# Exploring a minibinder's interface with a response regulator domain

The target is a response regulatory domain-containing protein from Pseudomonadota bacteria.

Target sequence: MDGLRGRRVLIVEDEYLLAEDLRMTLERFGAEVLGPVPSVGEAMATVADNPELDGAVLDMNLRGNMVFPVADMLTARGVPFFFTTGSATSAIPERYVGVMRFEKPFDPDIVAVELGKCLALAMRL

Starting minibinder, 64 residues in three helices: PPPEVERAERQAIAFLAGLRRGLRRGFRDIREIHSPPAIRKFREAWALLEREGREGAVFEYLAR

A model of the two together, with the target as the first chain:
Amino acid sequence: MDGLRGRRVLIVEDEYLLAEDLRMTLERFGAEVLGPVPSVGEAMATVADNPELDGAVLDMNLRGNMVFPVADMLTARGVPFFFTTGSATSAIPERYVGVMRFEKPFDPDIVAVELGKCLALAMRL
Amino acid sequence: PPPEVERAERQAIAFLAGLRRGLRRGFRDIREIHSPPAIRKFREAWALLEREGREGAVFEYLAR
Repeated sequence: MDGLRGRRVLIVEDEYLLAEDLRMTLERFGAEVLGPVPSVGEAMATVADNPELDGAVLDMNLRGNMVFPVADMLTARGVPFFFTTGSATSAIPERYVGVMRFEKPFDPDIVAVELGKCLALAMRL
Repeated sequence: PPPEVERAERQAIAFLAGLRRGLRRGFRDIREIHSPPAIRKFREAWALLEREGREGAVFEYLAR
């Protein structure tokens, strides 16, 4: 998919094999992957250090720490993102109910395709 | 199942699905598909699944 080619995409995920599978998949679609990083703190640092970030895939719950501060940073910068989730969705802030979510286990090819579409649309605006 | 077992199931699924995709692309060596740290993580996850009798859940998911 050409929508991810050359794009810089952050992965925030604490489950190592899921993170690796998603990274390899996004790289296969041509993305430059930042991380994966396993914590809210590392994710926030990565966002702060990389002003040319194009998109992100965020695990909503990083062993009890919710990812929403990272989502807030990305929103402030106009960087599109999707959530992944390992459990029944609960307590999603109203500001994020419209964000695409993928329940684990998910097919990473589907995530890559949808993110590529999202980023391609954003580039045309 | 307990959260650690659910995580092990998800991680085993990711590893095996990735392996299957690599084999379909013509790779013949697991190390061409997965890194040594990934292989170690899979072995750890699988050991837990074997202790809990949950291998079947992983294979059932992959058969879909």

The target's site includes a hydrophobic stretch of helix, Tyr16, Leu17 and Leu18, flanked by acidic Glu15 and Asp21. Nearby, the target presents Arg28 on a helix and Lys104 and Pro105 on a loop.

All structures and binding effects here are computed, and confirming them would take experiments. Each variant is compared with its parent, the best design so far. Residues belong to the binder unless marked as the target's.

## Along the target helix, from Tyr16 to Arg28

Pro37Glu replaces a helix 2 proline that only grazes target Tyr16. The predicted consequence for complex formation is a gain. Glu37 rests against that tyrosine, probably because its longer side chain reaches the ring more easily. This variant becomes the parent.

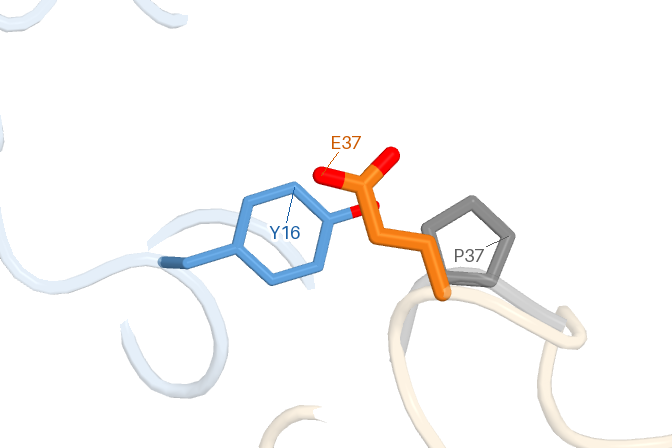
Pro37Glu beside target Tyr16, with the old side chain gray, the new one orange and the target blue. The close-ups each come from a single predicted structure, whose polar contacts are dashed; the description keeps to bonds found in a majority of the models.

Gly18Arg puts a long, positive side chain on helix 1, where glycine just brushes target Asp21. The swap is expected to render the binder far less potent. No reliable bound arrangement emerges. Although the charges are complementary, there may be too little room for arginine.

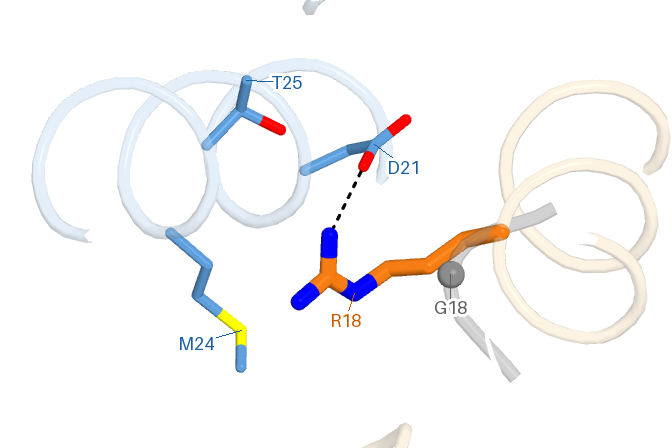
Gly18Arg with target Asp21, Met24 and Thr25.

Lys41Glu reverses the charge of a helix 2 residue lying against target Tyr16 and Leu17. According to the prediction, the binder becomes much worse at holding the target. Its placement is uncertain, but glutamate plausibly covers these residues less well than lysine's long hydrocarbon stem.

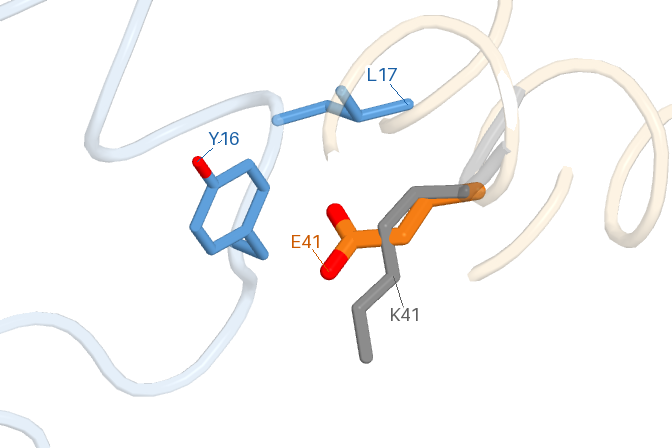
Lys41Glu overlaid on the parent's pose, with target Tyr16 and Leu17.

Arg25Lys alters a helix 1 arginine that touches target Arg28 despite their shared positive charge. The model suggests that affinity stays about where it was. Lys25 gives up the packing and keeps the like charge, so that packing seems to matter little. The parent retains arginine.

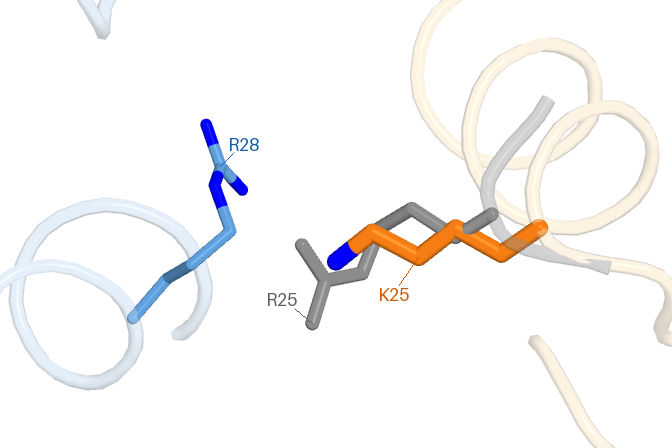
Arg25Lys near target Arg28.

Glu37Leu exchanges the glutamate resting on target Tyr16 for a hydrophobic residue. For complex formation, the computed result is a gain. Leu37 meets the same ring, and its nonpolar surface probably suits an aromatic neighbor better than a carboxylate does. Leucine is carried forward.

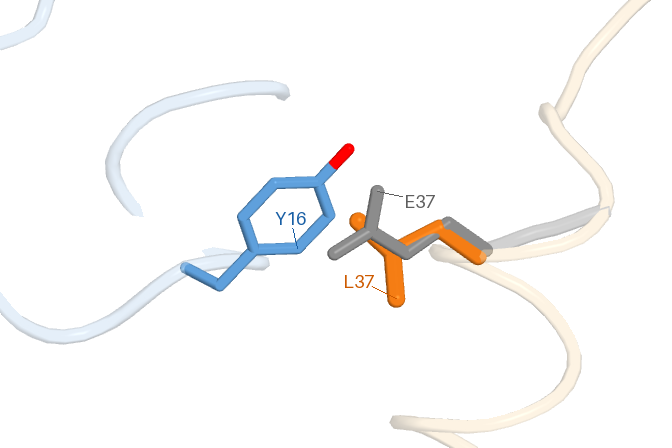
Glu37Leu beside target Tyr16.

Lys41Glu comes up again, now in the Leu37 parent, where lysine still contacts target Tyr16 and Leu17. The modelled binder is less potent than this parent. Glu41 reaches both residues, but Arg10 loses contact with target Pro105, and Gln11 trades a hydrogen bond to the backbone of target Tyr16 for one to that of target Leu18. The swap may disturb how helix 1 sits.

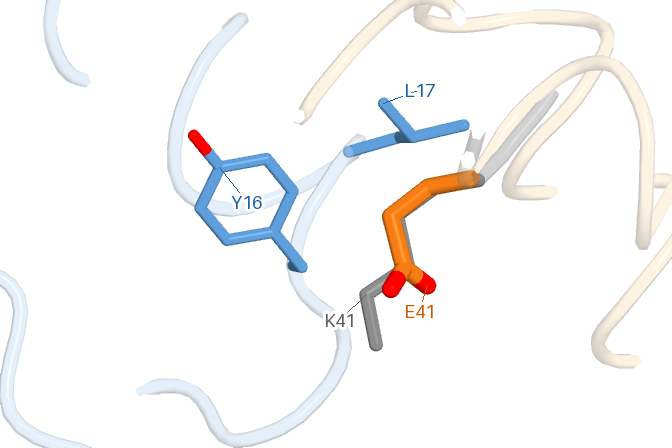
Lys41Glu with target Tyr16 and Leu17.

## Around target Glu15, Tyr16 and Pro105

Arg10Lys changes a helix 1 residue that forms a salt bridge with target Glu15 and leans on target Leu18, Pro105 and the like-charged Lys104. The prediction is a far weaker hold on the target, and no dependable complex is found. Positive charge alone appears insufficient: arginine's reach and broad, hydrogen-bonding guanidinium group may both matter.

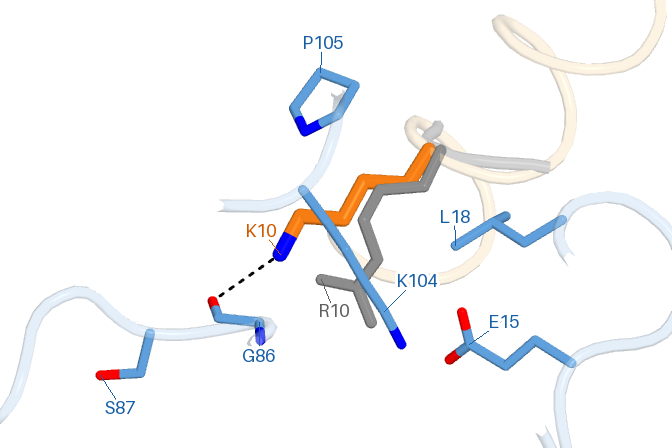
Arg10Lys among target Glu15, Leu18, Lys104 and Pro105.

Leu37Met places a more flexible side chain where leucine meets target Tyr16. The model leaves affinity essentially unchanged. Methionine also lies against the ring, suggesting that either hydrophobic shape serves. Leu37 stays in the parent.

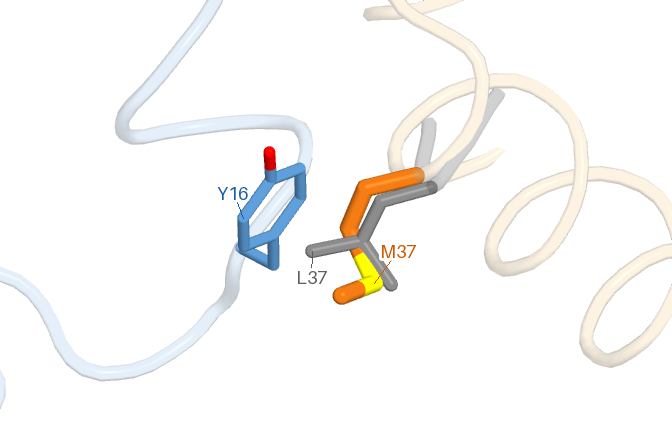
Leu37Met beside target Tyr16.

Lys41Tyr introduces an aromatic ring where lysine covers target Tyr16 and Leu17. The predicted effect on complex formation is a loss. Tyr41 touches the same residues, so the contacts alone do not explain the difference.

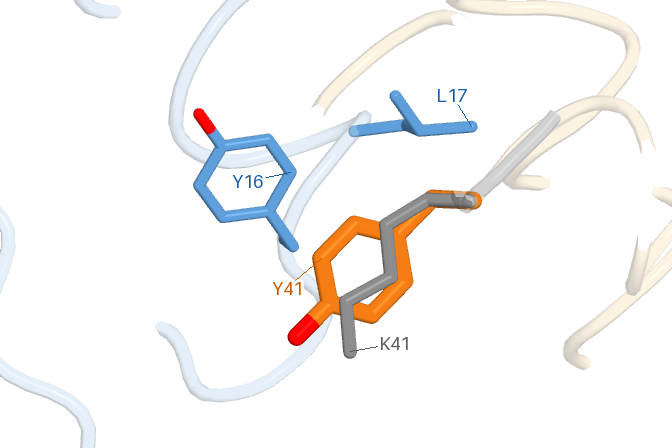
Lys41Tyr with target Tyr16 and Leu17.

Ile13Tyr enlarges a helix 1 side chain that sits against target Pro105. This is expected to make the binder less potent than the parent. Tyrosine keeps the proline contact, leaving the cause unclear, though compact isoleucine may fit the loop better.

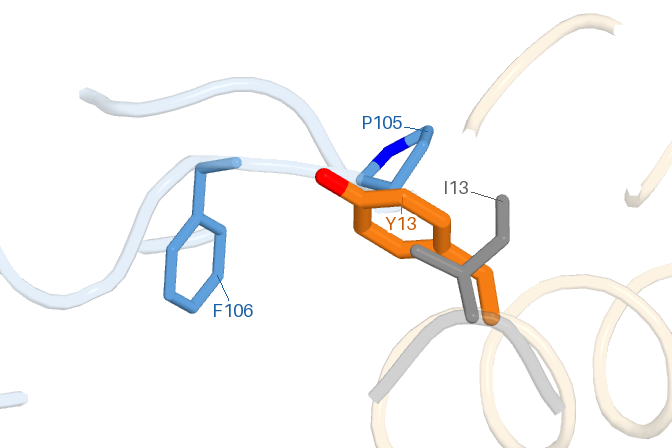
Ile13Tyr near target Pro105 and Phe106.

Gln11Met replaces a helix 1 glutamine that nestles against target Glu15, Leu17 and Leu18 and hydrogen-bonds to the backbone of target Tyr16 and Leu17. By the prediction, the binder holds the target far less well. No trustworthy pose results. Methionine is similar in size but has no amide, which points to those hydrogen bonds as an anchor.

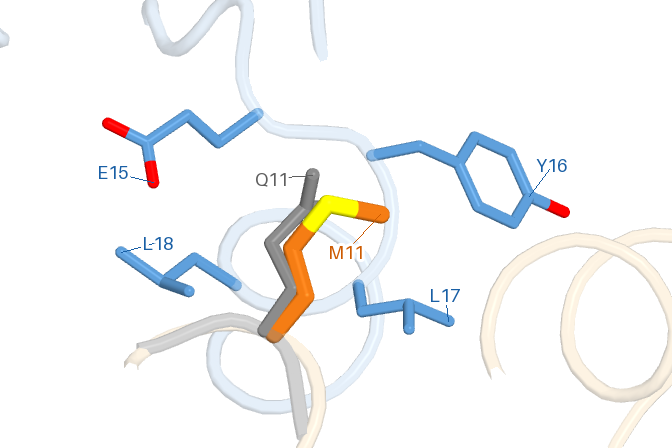
Gln11Met overlaid on the parent's pose, with target Glu15, Tyr16, Leu17 and Leu18.

## Binder helix 2 opposite target Tyr16 and Leu17

Ala38Ile adds branched bulk where alanine lightly touches target Tyr16 and Leu17. The model suggests much lower affinity than before and cannot place the binder with confidence. A light contact need not mean spare room, and isoleucine may crowd this spot.

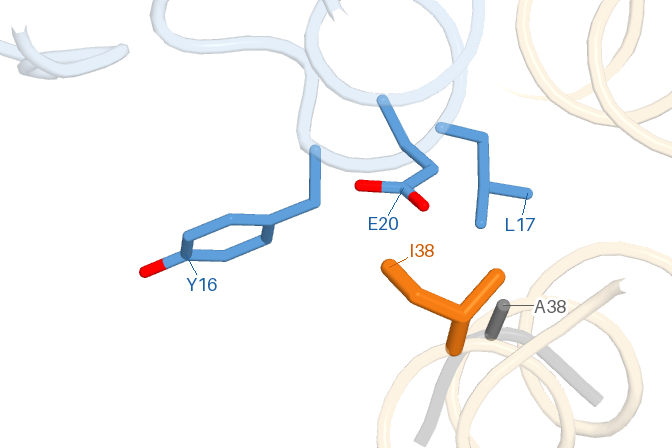
Ala38Ile with target Tyr16, Leu17 and Glu20.

Lys41Trp puts the largest aromatic side chain in place of the lysine on target Tyr16 and Leu17. The computed consequence is a large loss in binding. Tryptophan retains both neighbors, so the contacts give no clear cause. Taken with glutamate and tyrosine, it suggests that this position prefers a slender, flexible, positive side chain.

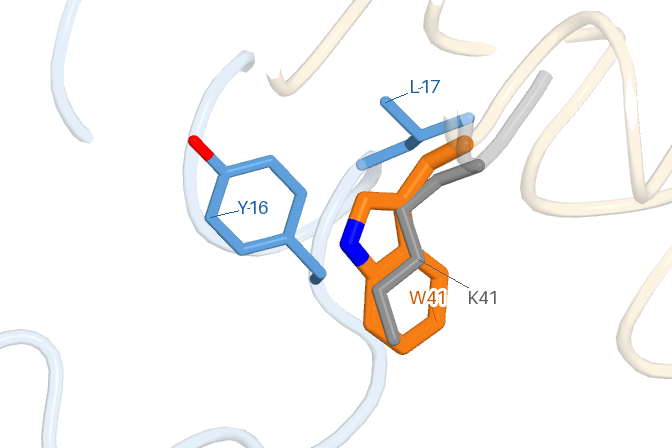
Lys41Trp with target Tyr16 and Leu17.

Ala38Met gives a long, unbranched side chain to the position that skims target Tyr16 and Leu17. The binder is predicted to be less potent. Yet Met38 presses against both and reaches target Glu20 and Met24, while Arg21 picks up target Pro108. Added contacts can come at a price, perhaps here the strain of fitting a larger residue.

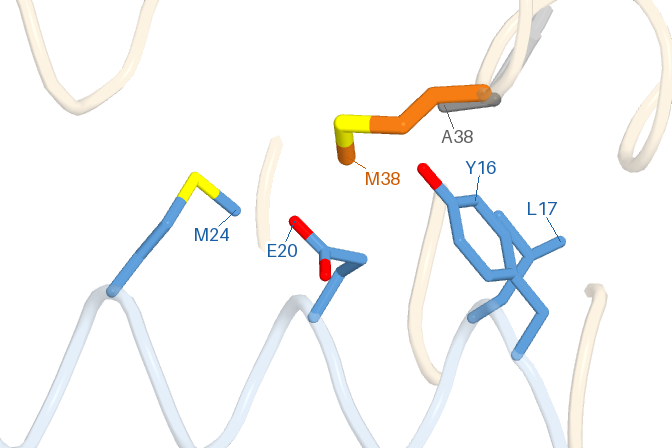
Ala38Met with target Tyr16, Leu17, Glu20 and Met24.

Ala45Leu enlarges a helix 2 alanine that has no consistent contact with the target. According to the prediction, the binder becomes far better at holding the target. Leu45 only grazes target Leu17, and Arg21 gains contact with target Pro108, as it also does with Ala38Met. These changes hardly explain so large an effect, though leucine might steady the binder's own helices. This variant becomes the parent.

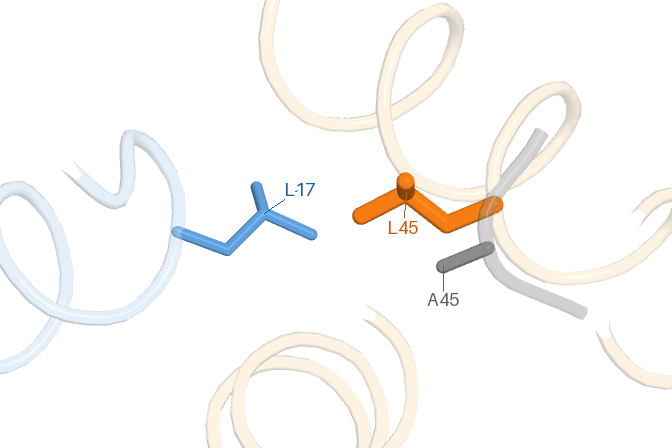
Ala45Leu near target Leu17.

## Across the target's Glu15 to Asp21 stretch

Gly18His sets a ring where glycine makes only glancing contact with target Asp21. Modelled affinity falls far below the parent's. His18 meets target Asp21 and Pro108, and the binder shifts. Arg21 gains contact with target Asp107 and a hydrogen bond to the backbone of target Phe106, while Arg10 packs against target Glu15 and leaves target Pro105. Arg7 and Ala14 lose their contacts with target Glu15 and Asp21, respectively. As with arginine, bulk here probably prevents helix 1 from sitting close.

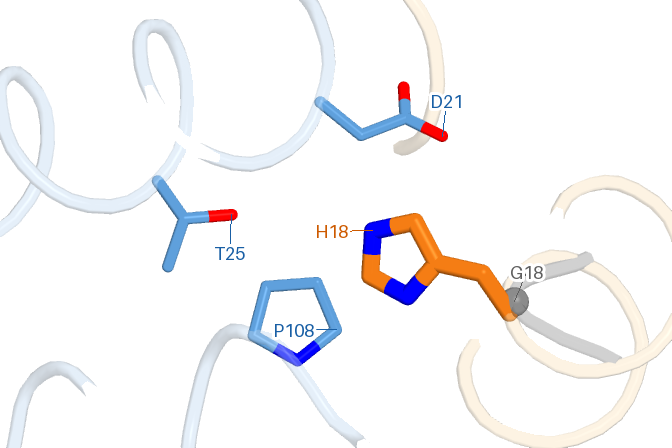
Gly18His with target Asp21, Thr25 and Pro108, the parent overlaid on the variant's pose.

Arg7Asp reverses the charge of a helix 1 residue that lies against target Glu15 and near positive target Arg63. For complex formation, the prediction is a large loss. Asp7 still touches target Glu15, now bringing two negative charges together. That repulsion likely outweighs both any relief near target Arg63 and a contact that Gln11 gains with target Leu18.

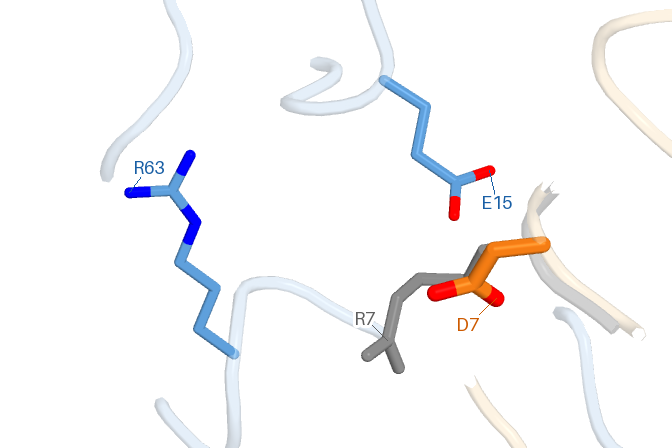
Arg7Asp with target Glu15 and Arg63.

Arg10Val puts a short, nonpolar residue in place of the arginine that pairs with target Glu15 and touches target Lys104 and Pro105. The swap is expected to leave the binder much less potent, and no convincing complex emerges. Valine cannot form the salt bridge, and together with the lysine result this suggests a need for both arginine's charge and its shape.

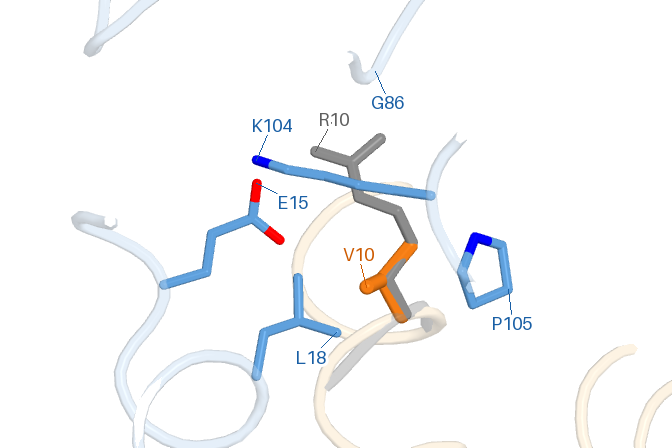
Arg10Val overlaid on the parent's pose, with target Glu15, Leu18, Lys104 and Pro105.

Ala38Ser adds a hydroxyl to the alanine that brushes target Tyr16 and Leu17. The model puts affinity far lower than before and settles on no reliable pose. Size alone seems an unlikely cause. A polar group may be costly beside these hydrophobic residues, and serine also favors helices less than alanine does.

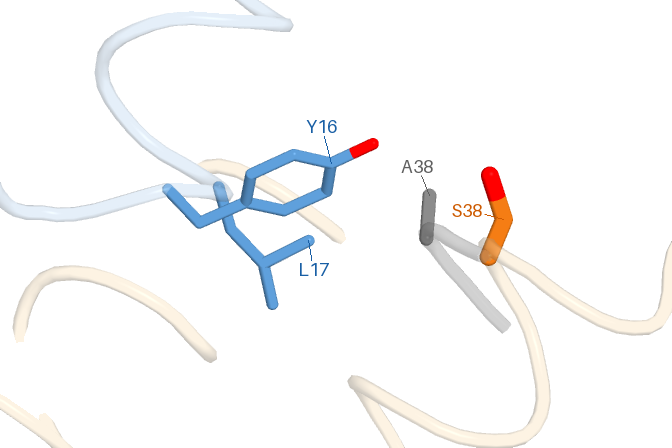
Ala38Ser overlaid on the parent's pose, with target Tyr16 and Leu17.

## The interface as a whole

The best design is Pro37Leu + Ala45Leu, with Leu37 reached by way of glutamate. It is predicted to bind far better than the starting design, and its interface is modelled with confidence.

Final sequence: PPPEVERAERQAIAFLAGLRRGLRRGFRDIREIHSPLAIRKFRELWALLEREGREGAVFEYLAR

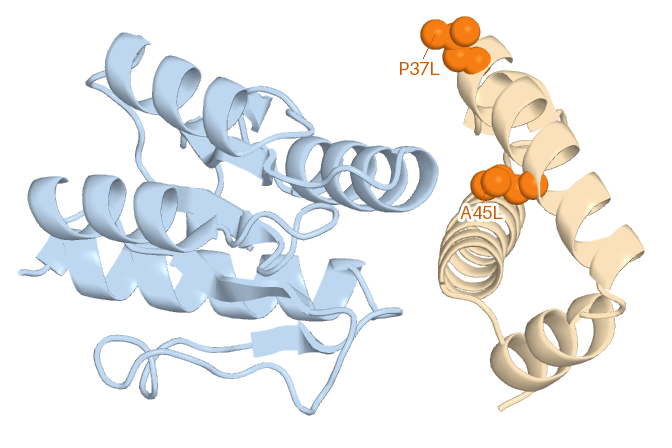
The final complex, with the target pale blue, the binder pale orange and the Pro37Leu + Ala45Leu side chains as orange spheres.

The predictions favor a polar anchor on helix 1: Arg10 in a salt bridge with target Glu15, Arg7 alongside, and the Gln11 amide bonded to the backbone of target Tyr16 and Leu17. They disfavor aspartate at 7, methionine at 11 and even lysine at 10. Position 18 does best as glycine, and isoleucine is preferred to tyrosine at 13, while 25 accepts arginine or lysine. Ala14, Phe15, Arg21 and Tyr61 also contact the target, but their preferences are untested.

On helix 2, facing target Tyr16 and Leu17, the predictions favor leucine or methionine at 37, leucine at 45, small nonpolar alanine at 38 and flexible lysine at 41. Added hydrophobic surface helps modelled binding at 37 and 45, where the original residues make little or no contact. The swaps to avoid on this helix are those that bring bulk or polarity to 38, or an acidic or aromatic side chain to 41.